Substitutions in a nanobody against bleomycin resistance protein

The nanobody covers a surface of bleomycin resistance protein made mostly of two loops. One presents a phenylalanine among glycines and prolines; the other presents a second phenylalanine beside serines and an aspartate. All structures and binding effects described here are computed, and none has been measured.

Target sequence: MSGWPRTDSRATTAKRYMFKAAIPVLHVSNSAAAEEFYCNRLGFRQEFAYRPFGGPDPCYMGLARDEAELHVSSFSGDGVAGGVVFLLVDDVDELHEELRRKGVPIDTGPIDQDWGNREMYVKDADGNSIRFFCPIGG

Starting nanobody: EVQLLESGGGEVQPGGSLRLSCAASGFTFSDYYMHWYRQAPGKQREWVSTIDTIGGTYYAESVKGRFTISRDNAKNTLYLQMSSLRAEDTAVYYCARSPRYSVEDIVWGQGTLVTVKP

Computed backbone of the complex, before any changes:
Amino acid sequence: MSGWPRTDSRATTAKRYMFKAAIPVLHVSNSAAAEEFYCNRLGFRQEFAYRPFGGPDPCYMGLARDEAELHVSSFSGDGVAGGVVFLLVDDVDELHEELRRKGVPIDTGPIDQDWGNREMYVKDADGNSIRFFCPIGG
Amino acid sequence: EVQLLESGGGEVQPGGSLRLSCAASGFTFSDYYMHWYRQAPGKQREWVSTIDTIGGTYYAESVKGRFTISRDNAKNTLYLQMSSLRAEDTAVYYCARSPRYSVEDIVWGQGTLVTVKP
């Protein structure tokens, strides 16, 4: 029966990883526009928003969709405008259909790249490139 | 002995302009975020504008396009150029400094009164 959980595989290891995750931080100029693009269009959920000074900006936001995490910040010095993030997805063509229905302009692709990925790129208003990929055939 | 000393307040007609200054001493001015806040009679203090350590500027919606924050790090001075003033801009204006991201360590100036005649 191959479907049973492997409940004892963790009991004999003291495995620790010093690095647990990497979270990209992208610079955005306007948090409301970033919310529209990343949440309403790309389907991220806003996990938190930090606005210490009483206005809509500067703002630091944590975003997540499925297993992916991404932060955006309108604080100067957080991230560099025109950042690049690759996101591994299950199916670039299905995502393409979703984004087209949501009115997201496609910057590049979908296209098969020589290094074995099917890829599709979109850009936010600040020129940050979000690059979706999956293995060819996947 | 951090000190923030505001000046430039006064009475002005609607549509007029004023320039506020804040002279800073007792700290490395260029390392800190600088802010303007204001408090109208009977109201809570509200954020007006912020300038960060690399020249980024941020404005409350009510003042956007009418007020300009700036700093001169060589003179340890913060400025607020106010134009197209309205009666609702009447308040005591406060200079403030803070570390990046944090308002828990904010230091306030004494305030300067701006009165826009009705």
């Amino acid at each position: 029966m191959s479907g049973w959980p492997r409940t004892d595989s963790r009991a004999t290891t003291a495995k620790r990883y010093m690095f647990k995750a990497a979270i990209p931080v992208l610079h955005v100029s306007n948090s409301a526009a970033a919310e529209e693009f990343y949440c309403n269009r790309l389907g991220f959920r806003q996990e938190f928003a930090y606005r210490p000074f009483g206005g809509p900006d500067p703002c630091y936001m944590g975003l997540a969709r499925d297993e992916a995490e991404l932060h955006v910040s309108s604080f100067s010095g957080d991230g560099v405008a025109g950042g690049v993030v690759f996101l591994l997805v299950d199916d670039v063509d299905e995502l393409h259909e979703e984004l087209r229905r949501k009115g997201v302009p496609i910057d590049t692709g979908p296209i098969d790249q020589d290094w074995g990925n099917r890829e599709m790129y979109v850009k936010d208003a600040d020129g940050n490139s979000i690059r979706f990929f999956c293995p060819i055939g996947g | 002995e951090v000190q923030l000393l505001e000046s430039g307040g006064g009475e002005v007609q609607p549509g007029g302009s004023l320039r506020l200054s804040c002279a800073a001493s007792g700290f490395t001015f260029s390392d800190y975020y600088m802010h303007w806040y204001r408090q109208a009679p009977g109201k809570q203090r509200e954020w007006v504008s912020t300038i960060d350590t690399i020249g980024g500027t941020y404005y409350a919606e009510s003042v956007k396009g009418r007020f300009t924050i700036s700093r001169d790090n060589a003179k340890n001075t913060l400025y607020l150029q106010m134009s197209s003033l309205r009666a609702e801009d009447t308040a005591v204006y406060y200079c403030a400094r803070s570390p990046r991201y944090s308002v828990e360590d904010i230091v306030w100036g004494q305030g300067t009164l701006v009165t826009v005649k009705p």

Numbering runs sequentially along each chain, without an antibody scheme. In the starting model, nanobody Tyr33, His35, Trp47, Thr50 and Val103 gather around target Phe53. Of the nanobody's complementarity-determining regions (CDRs), CDR2 meets target Ser76 and CDR3 reaches target Asp78. Each variant is compared with the working design, the best sequence up to that point.

1. Introducing p.Arg100Lys into CDR3 raises the predicted affinity. Arginine forms a salt bridge with target Asp78, and lysine preserves it while also resting against target Phe75. Its flexible hydrocarbon stem probably adds nonpolar contact without sacrificing the charge pair. Lys100 enters the working design.

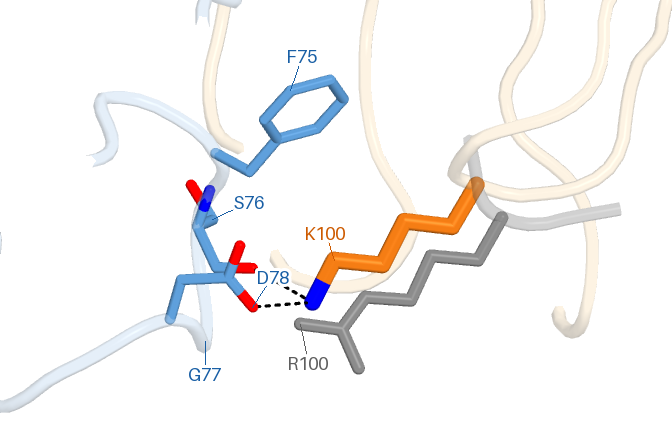
The p.Arg100Lys site, with the old side chain gray, the new one orange, and target Phe75, Ser76, Gly77 and Asp78 blue. Only one of the repeated predictions is pictured each time, with dashes for its possible hydrogen bonds; the description keeps to bonds found in a majority of the models.

2. The sequence containing p.Tyr33Phe is predicted to bind more loosely. Either ring at this CDR1 position lies against target Phe53 and Phe75. The substitution removes only a hydroxyl, so that group seems useful, although the contacts do not show why. Tyr33 stays.

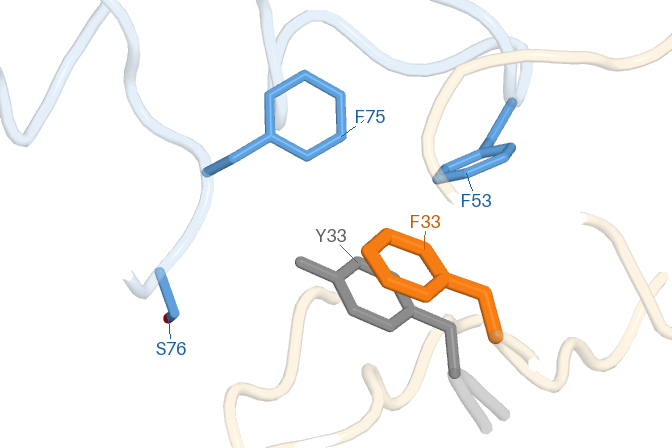
The p.Tyr33Phe site with target Phe53, Phe75 and Ser76.

3. With p.Ser98Asn in place, the nanobody is expected to underperform the working design. Both CDR3 side chains merely graze target Phe53. Elsewhere, however, framework Tyr37 loses its hydrogen bond to the Phe53 backbone, and nanobody Tyr58 stops hydrogen bonding to target Ser76. The larger amide may shift how the nanobody sits, and Ser98 is retained.

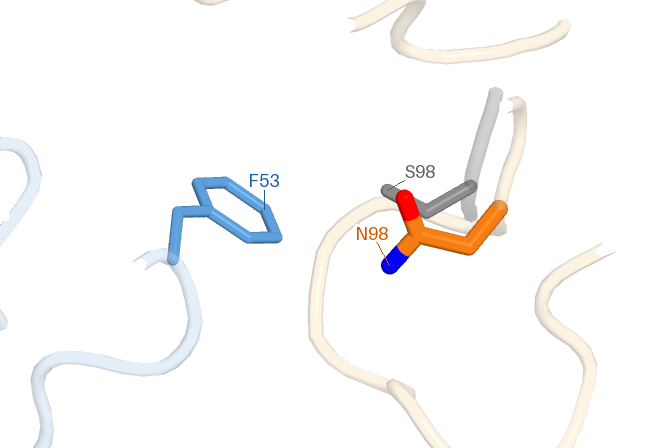
The p.Ser98Asn site beside target Phe53.

4. Introducing p.Asp52Asn into CDR2 sharply lowers the predicted affinity. Aspartate hydrogen bonds to target Ser76, whereas the variant cannot be placed reliably on the target. Because the two side chains are similar in size, the result suggests a need for the charged carboxylate, a stronger hydrogen bond acceptor than the amide. Asp52 stays.

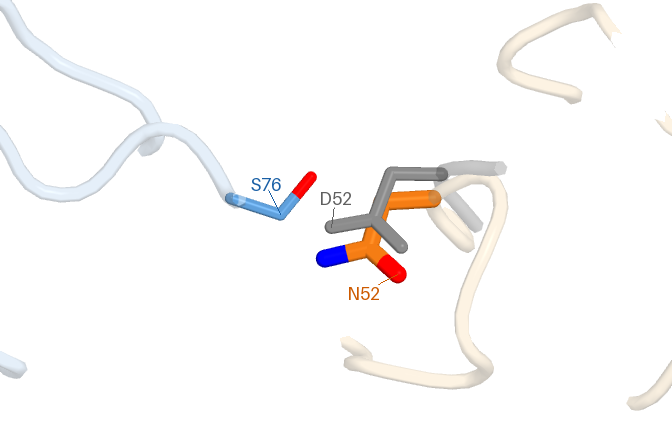
The p.Asp52Asn site beside target Ser76.

5. The sequence containing p.Gly56Asn binds about as tightly as the working design in the model. Glycine in CDR2 scarcely reaches target Ser76. Asparagine hydrogen bonds to it, but nanobody Tyr58 loses its own bonds to that serine. Gain and loss may cancel, and the substitution is not carried forward.

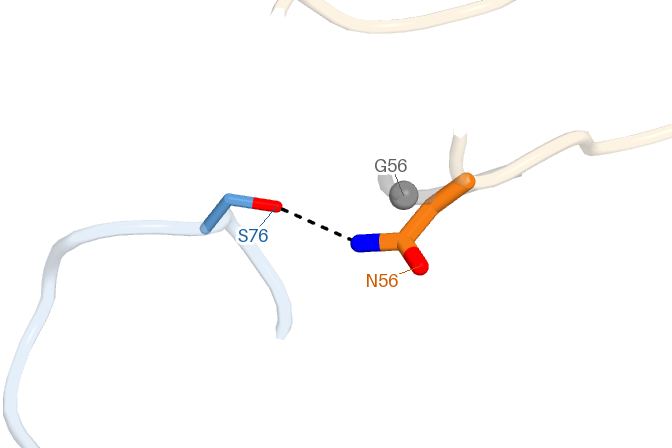
The p.Gly56Asn site beside target Ser76.

6. With p.Val103Thr in place, the nanobody is predicted to roughly match the working design. Valine and threonine share a branched shape, and each leans on target Pro52 from CDR3. This contact apparently tolerates a hydroxyl in place of a methyl group. Val103 remains.

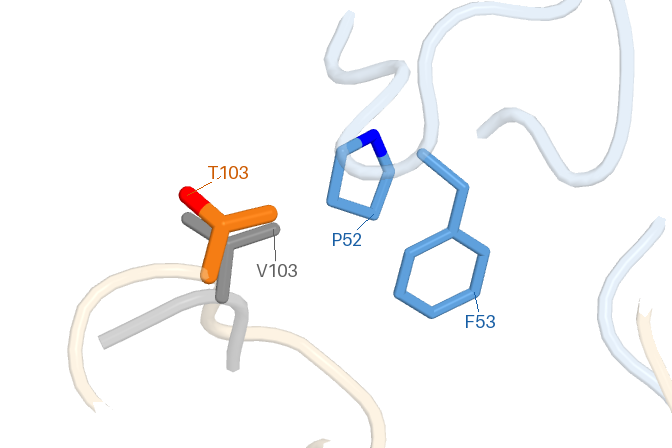
The p.Val103Thr site with target Pro52 and Phe53.

7. Introducing p.Ser102Thr into CDR3 leaves the computed affinity about the same. Serine brushes target Tyr50 and Phe53, and threonine adds only a glancing contact with target Pro52. The extra methyl group probably buries too little surface to matter, and Ser102 is kept.

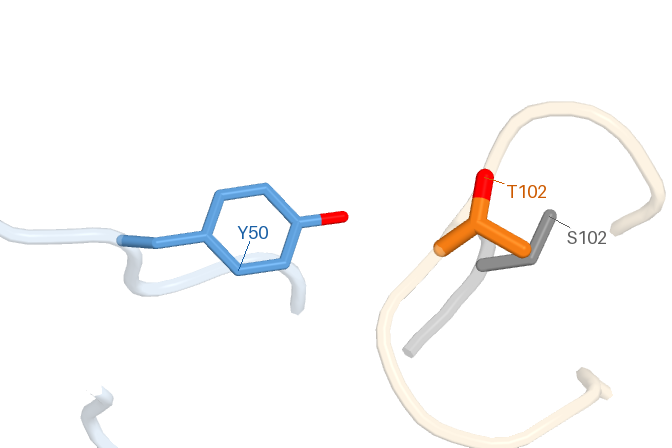
The p.Ser102Thr site beside target Tyr50.

8. The sequence containing p.Tyr58Trp is predicted to bind more tightly. In the working design, this CDR2 tyrosine lies against target Asp57 and Pro58 and hydrogen bonds to the Ser76 side chain and the backbone of Ser74 and Ser76. Tryptophan keeps the packing and gives up those bonds. Aromatic faces pair well with proline rings, so the broader indole may more than repay the loss. Trp58 joins Lys100 in the working design.

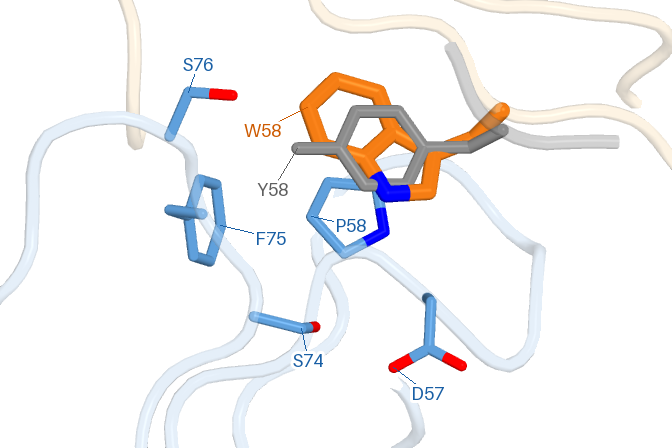
The p.Tyr58Trp site with target Asp57, Pro58 and Ser74 through Ser76.

9. With p.Trp58Ile in place, predicted binding falls far below that of the working design. Isoleucine still touches target Asp57 and Pro58, but the surrounding contacts change: nanobody Tyr33 gains hydrogen bonds to target Ser76, nanobody Asp52 presses against that serine, and nanobody Thr50 parts from target Phe53. A branched aliphatic group seems a poor replacement for the flat ring, despite the new contacts. Trp58 stays.

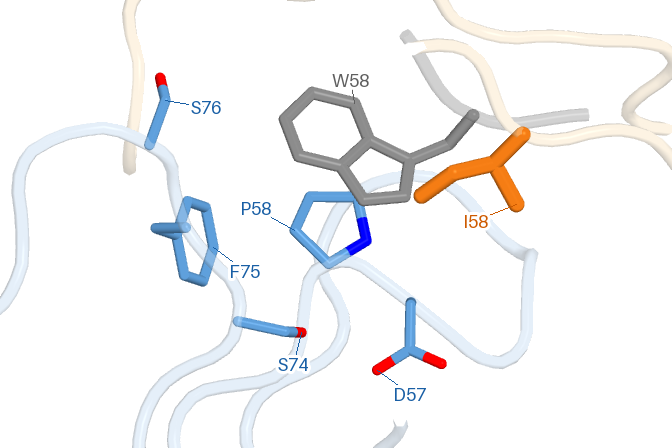
The p.Trp58Ile site with target Asp57, Pro58 and Ser74 through Ser76.

10. Introducing p.Asp52Asn, now alongside Trp58, again greatly lowers the predicted affinity. The working design has the aspartate hydrogen bond to target Ser76, while the variant yields no dependable complex. The preference for aspartate thus holds with either aromatic residue at position 58, and Asp52 is retained.

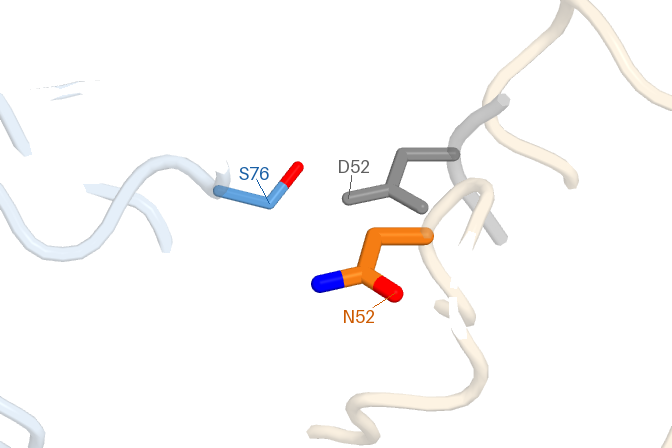
The p.Asp52Asn site with target Ser76.

11. The sequence containing p.His35Arg is expected to bind far more loosely. Histidine in CDR1 sits against target Phe53. With arginine the binding geometry is uncertain, so its contacts cannot be assigned. A long, charged side chain plausibly fits badly among the residues enclosing the phenyl ring. His35 stays.

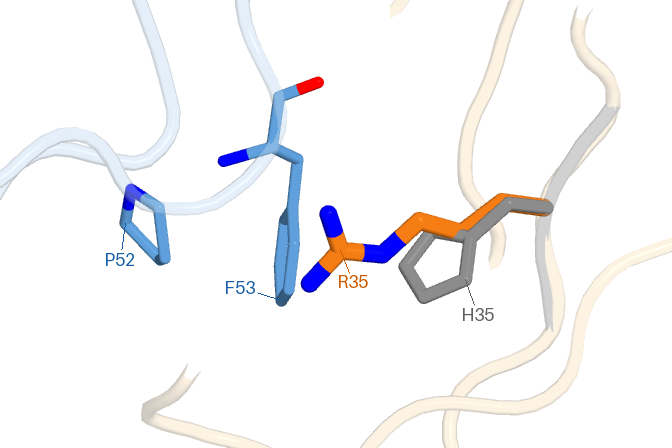
The p.His35Arg variant laid onto the earlier design's pose, with target Pro52 and Phe53.

12. With p.Thr50Val in place, the nanobody is predicted to underperform the working design. Both CDR2 side chains contact target Phe53, but the hydrogen bond from nanobody Tyr37 to the Phe53 backbone disappears. The threonine hydroxyl may help maintain the local geometry in a way that a methyl group cannot. Thr50 is kept.

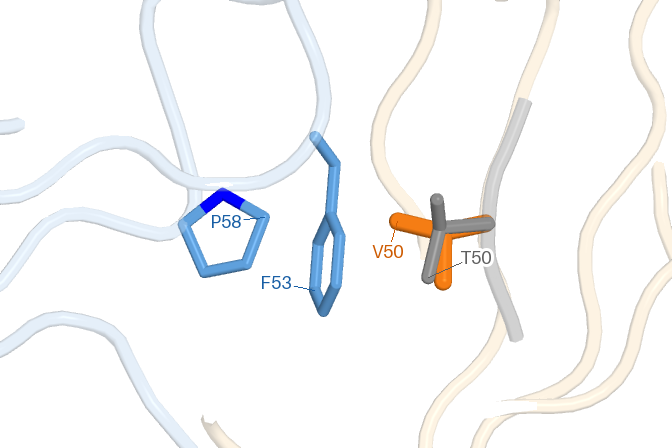
The p.Thr50Val site with target Phe53 and Pro58.

13. Introducing p.His35Tyr causes a large drop in computed affinity. Histidine contacts target Phe53, but the tyrosine variant has no trustworthy placement. Since neutral tyrosine and charged arginine both fare badly, excess size is a likelier shared cause than charge. His35 remains.

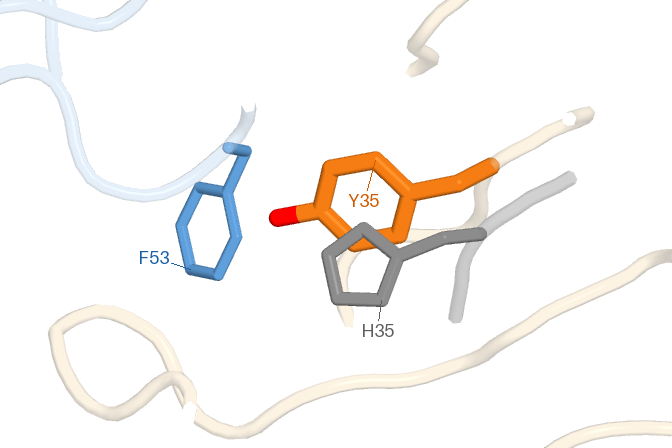
The p.His35Tyr site beside target Phe53.

14. The sequence containing p.Trp58Gln binds more loosely in the model. Glutamine retains the contact with target Asp57 but loses that with Pro58. Together with the isoleucine variant, which touches both and still fares poorly, this suggests that the position rewards a broad aromatic face. Trp58 is retained.

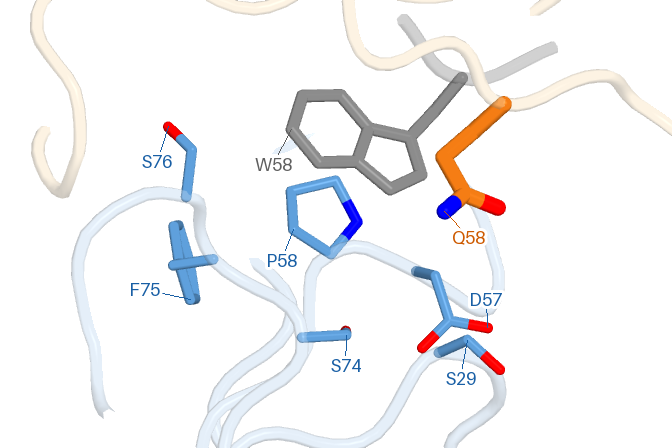
The p.Trp58Gln site with target Asp57, Pro58 and Ser74 through Ser76.

15. With p.Tyr101His in place, the nanobody is expected to bind less well than the working design. This CDR3 position keeps its backbone hydrogen bond to target Tyr50 and its contact with Phe75, but loses its packing against Tyr50 and its hydrogen bond to Asp78. Nanobody Lys100 also lets go of target Phe75 and Asp78. The longer phenol side chain probably both reaches the aspartate and steadies its neighbor, and Tyr101 stays.

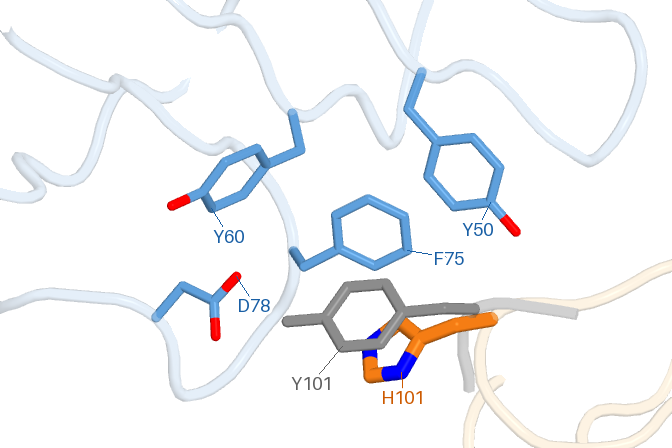
The p.Tyr101His site with target Tyr50, Tyr60, Phe75 and Asp78.

16. Introducing p.Gly56Ala into CDR2 raises the predicted affinity. Alanine, like glycine, only skims target Ser76, so the contacts do not explain the gain. A methyl group might restrain the loop without the rearrangement seen with asparagine, although that variant carries Tyr58 and is an imperfect comparison. Ala56 enters the working design.

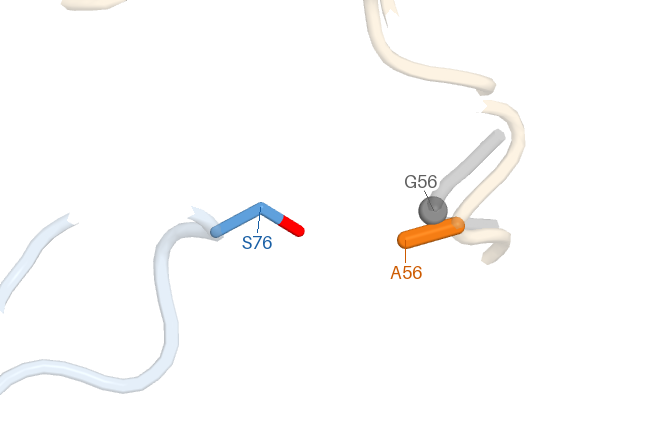
The p.Gly56Ala site beside target Ser76.

The best design overall is p.Gly56Ala/p.Tyr58Trp/p.Arg100Lys. Its predicted binding is far better than that of the starting nanobody, and its interface is modelled with confidence.

Final nanobody: EVQLLESGGGEVQPGGSLRLSCAASGFTFSDYYMHWYRQAPGKQREWVSTIDTIGATWYAESVKGRFTISRDNAKNTLYLQMSSLRAEDTAVYYCARSPKYSVEDIVWGQGTLVTVKP

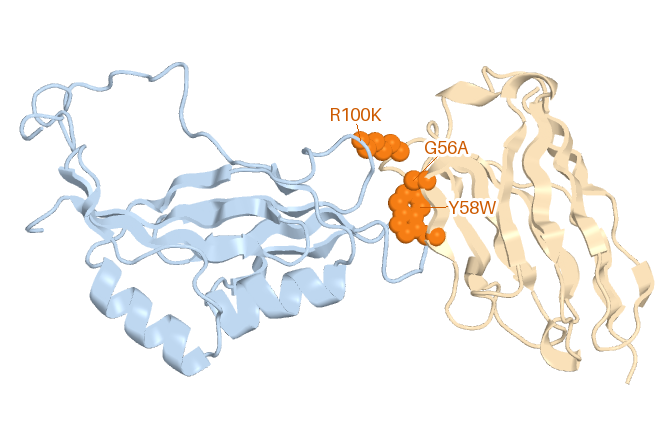
The whole final complex, with the target pale blue, the nanobody pale orange, and the side chains that differ from the start as orange spheres.

Against this target, the predictions favor a binder that encloses target Phe53 with Tyr33, His35, Trp47 and Thr50, while binder Tyr37 hydrogen bonds to its backbone. They favor a broad aromatic side chain at position 58 over target Asp57 and Pro58, with tryptophan the best of those tried. Near target Ser76 they prefer aspartate at position 52 and alanine at 56. Binder Lys100 and Tyr101 each combine nonpolar contact on target Phe75 with a polar interaction at Asp78, and in the final model the lysine also bonds to the Ser76 backbone.

Threonine is tolerated at binder positions 102 and 103 without evident benefit. The predictions disfavor removing the hydroxyl at 33 or 50, placing asparagine at 98, and shortening Tyr101 to histidine. Both nonaromatic replacements at 58 weaken predicted binding, and the largest penalties come from isoleucine there, bulkier residues at 35 and the neutral amide at 52.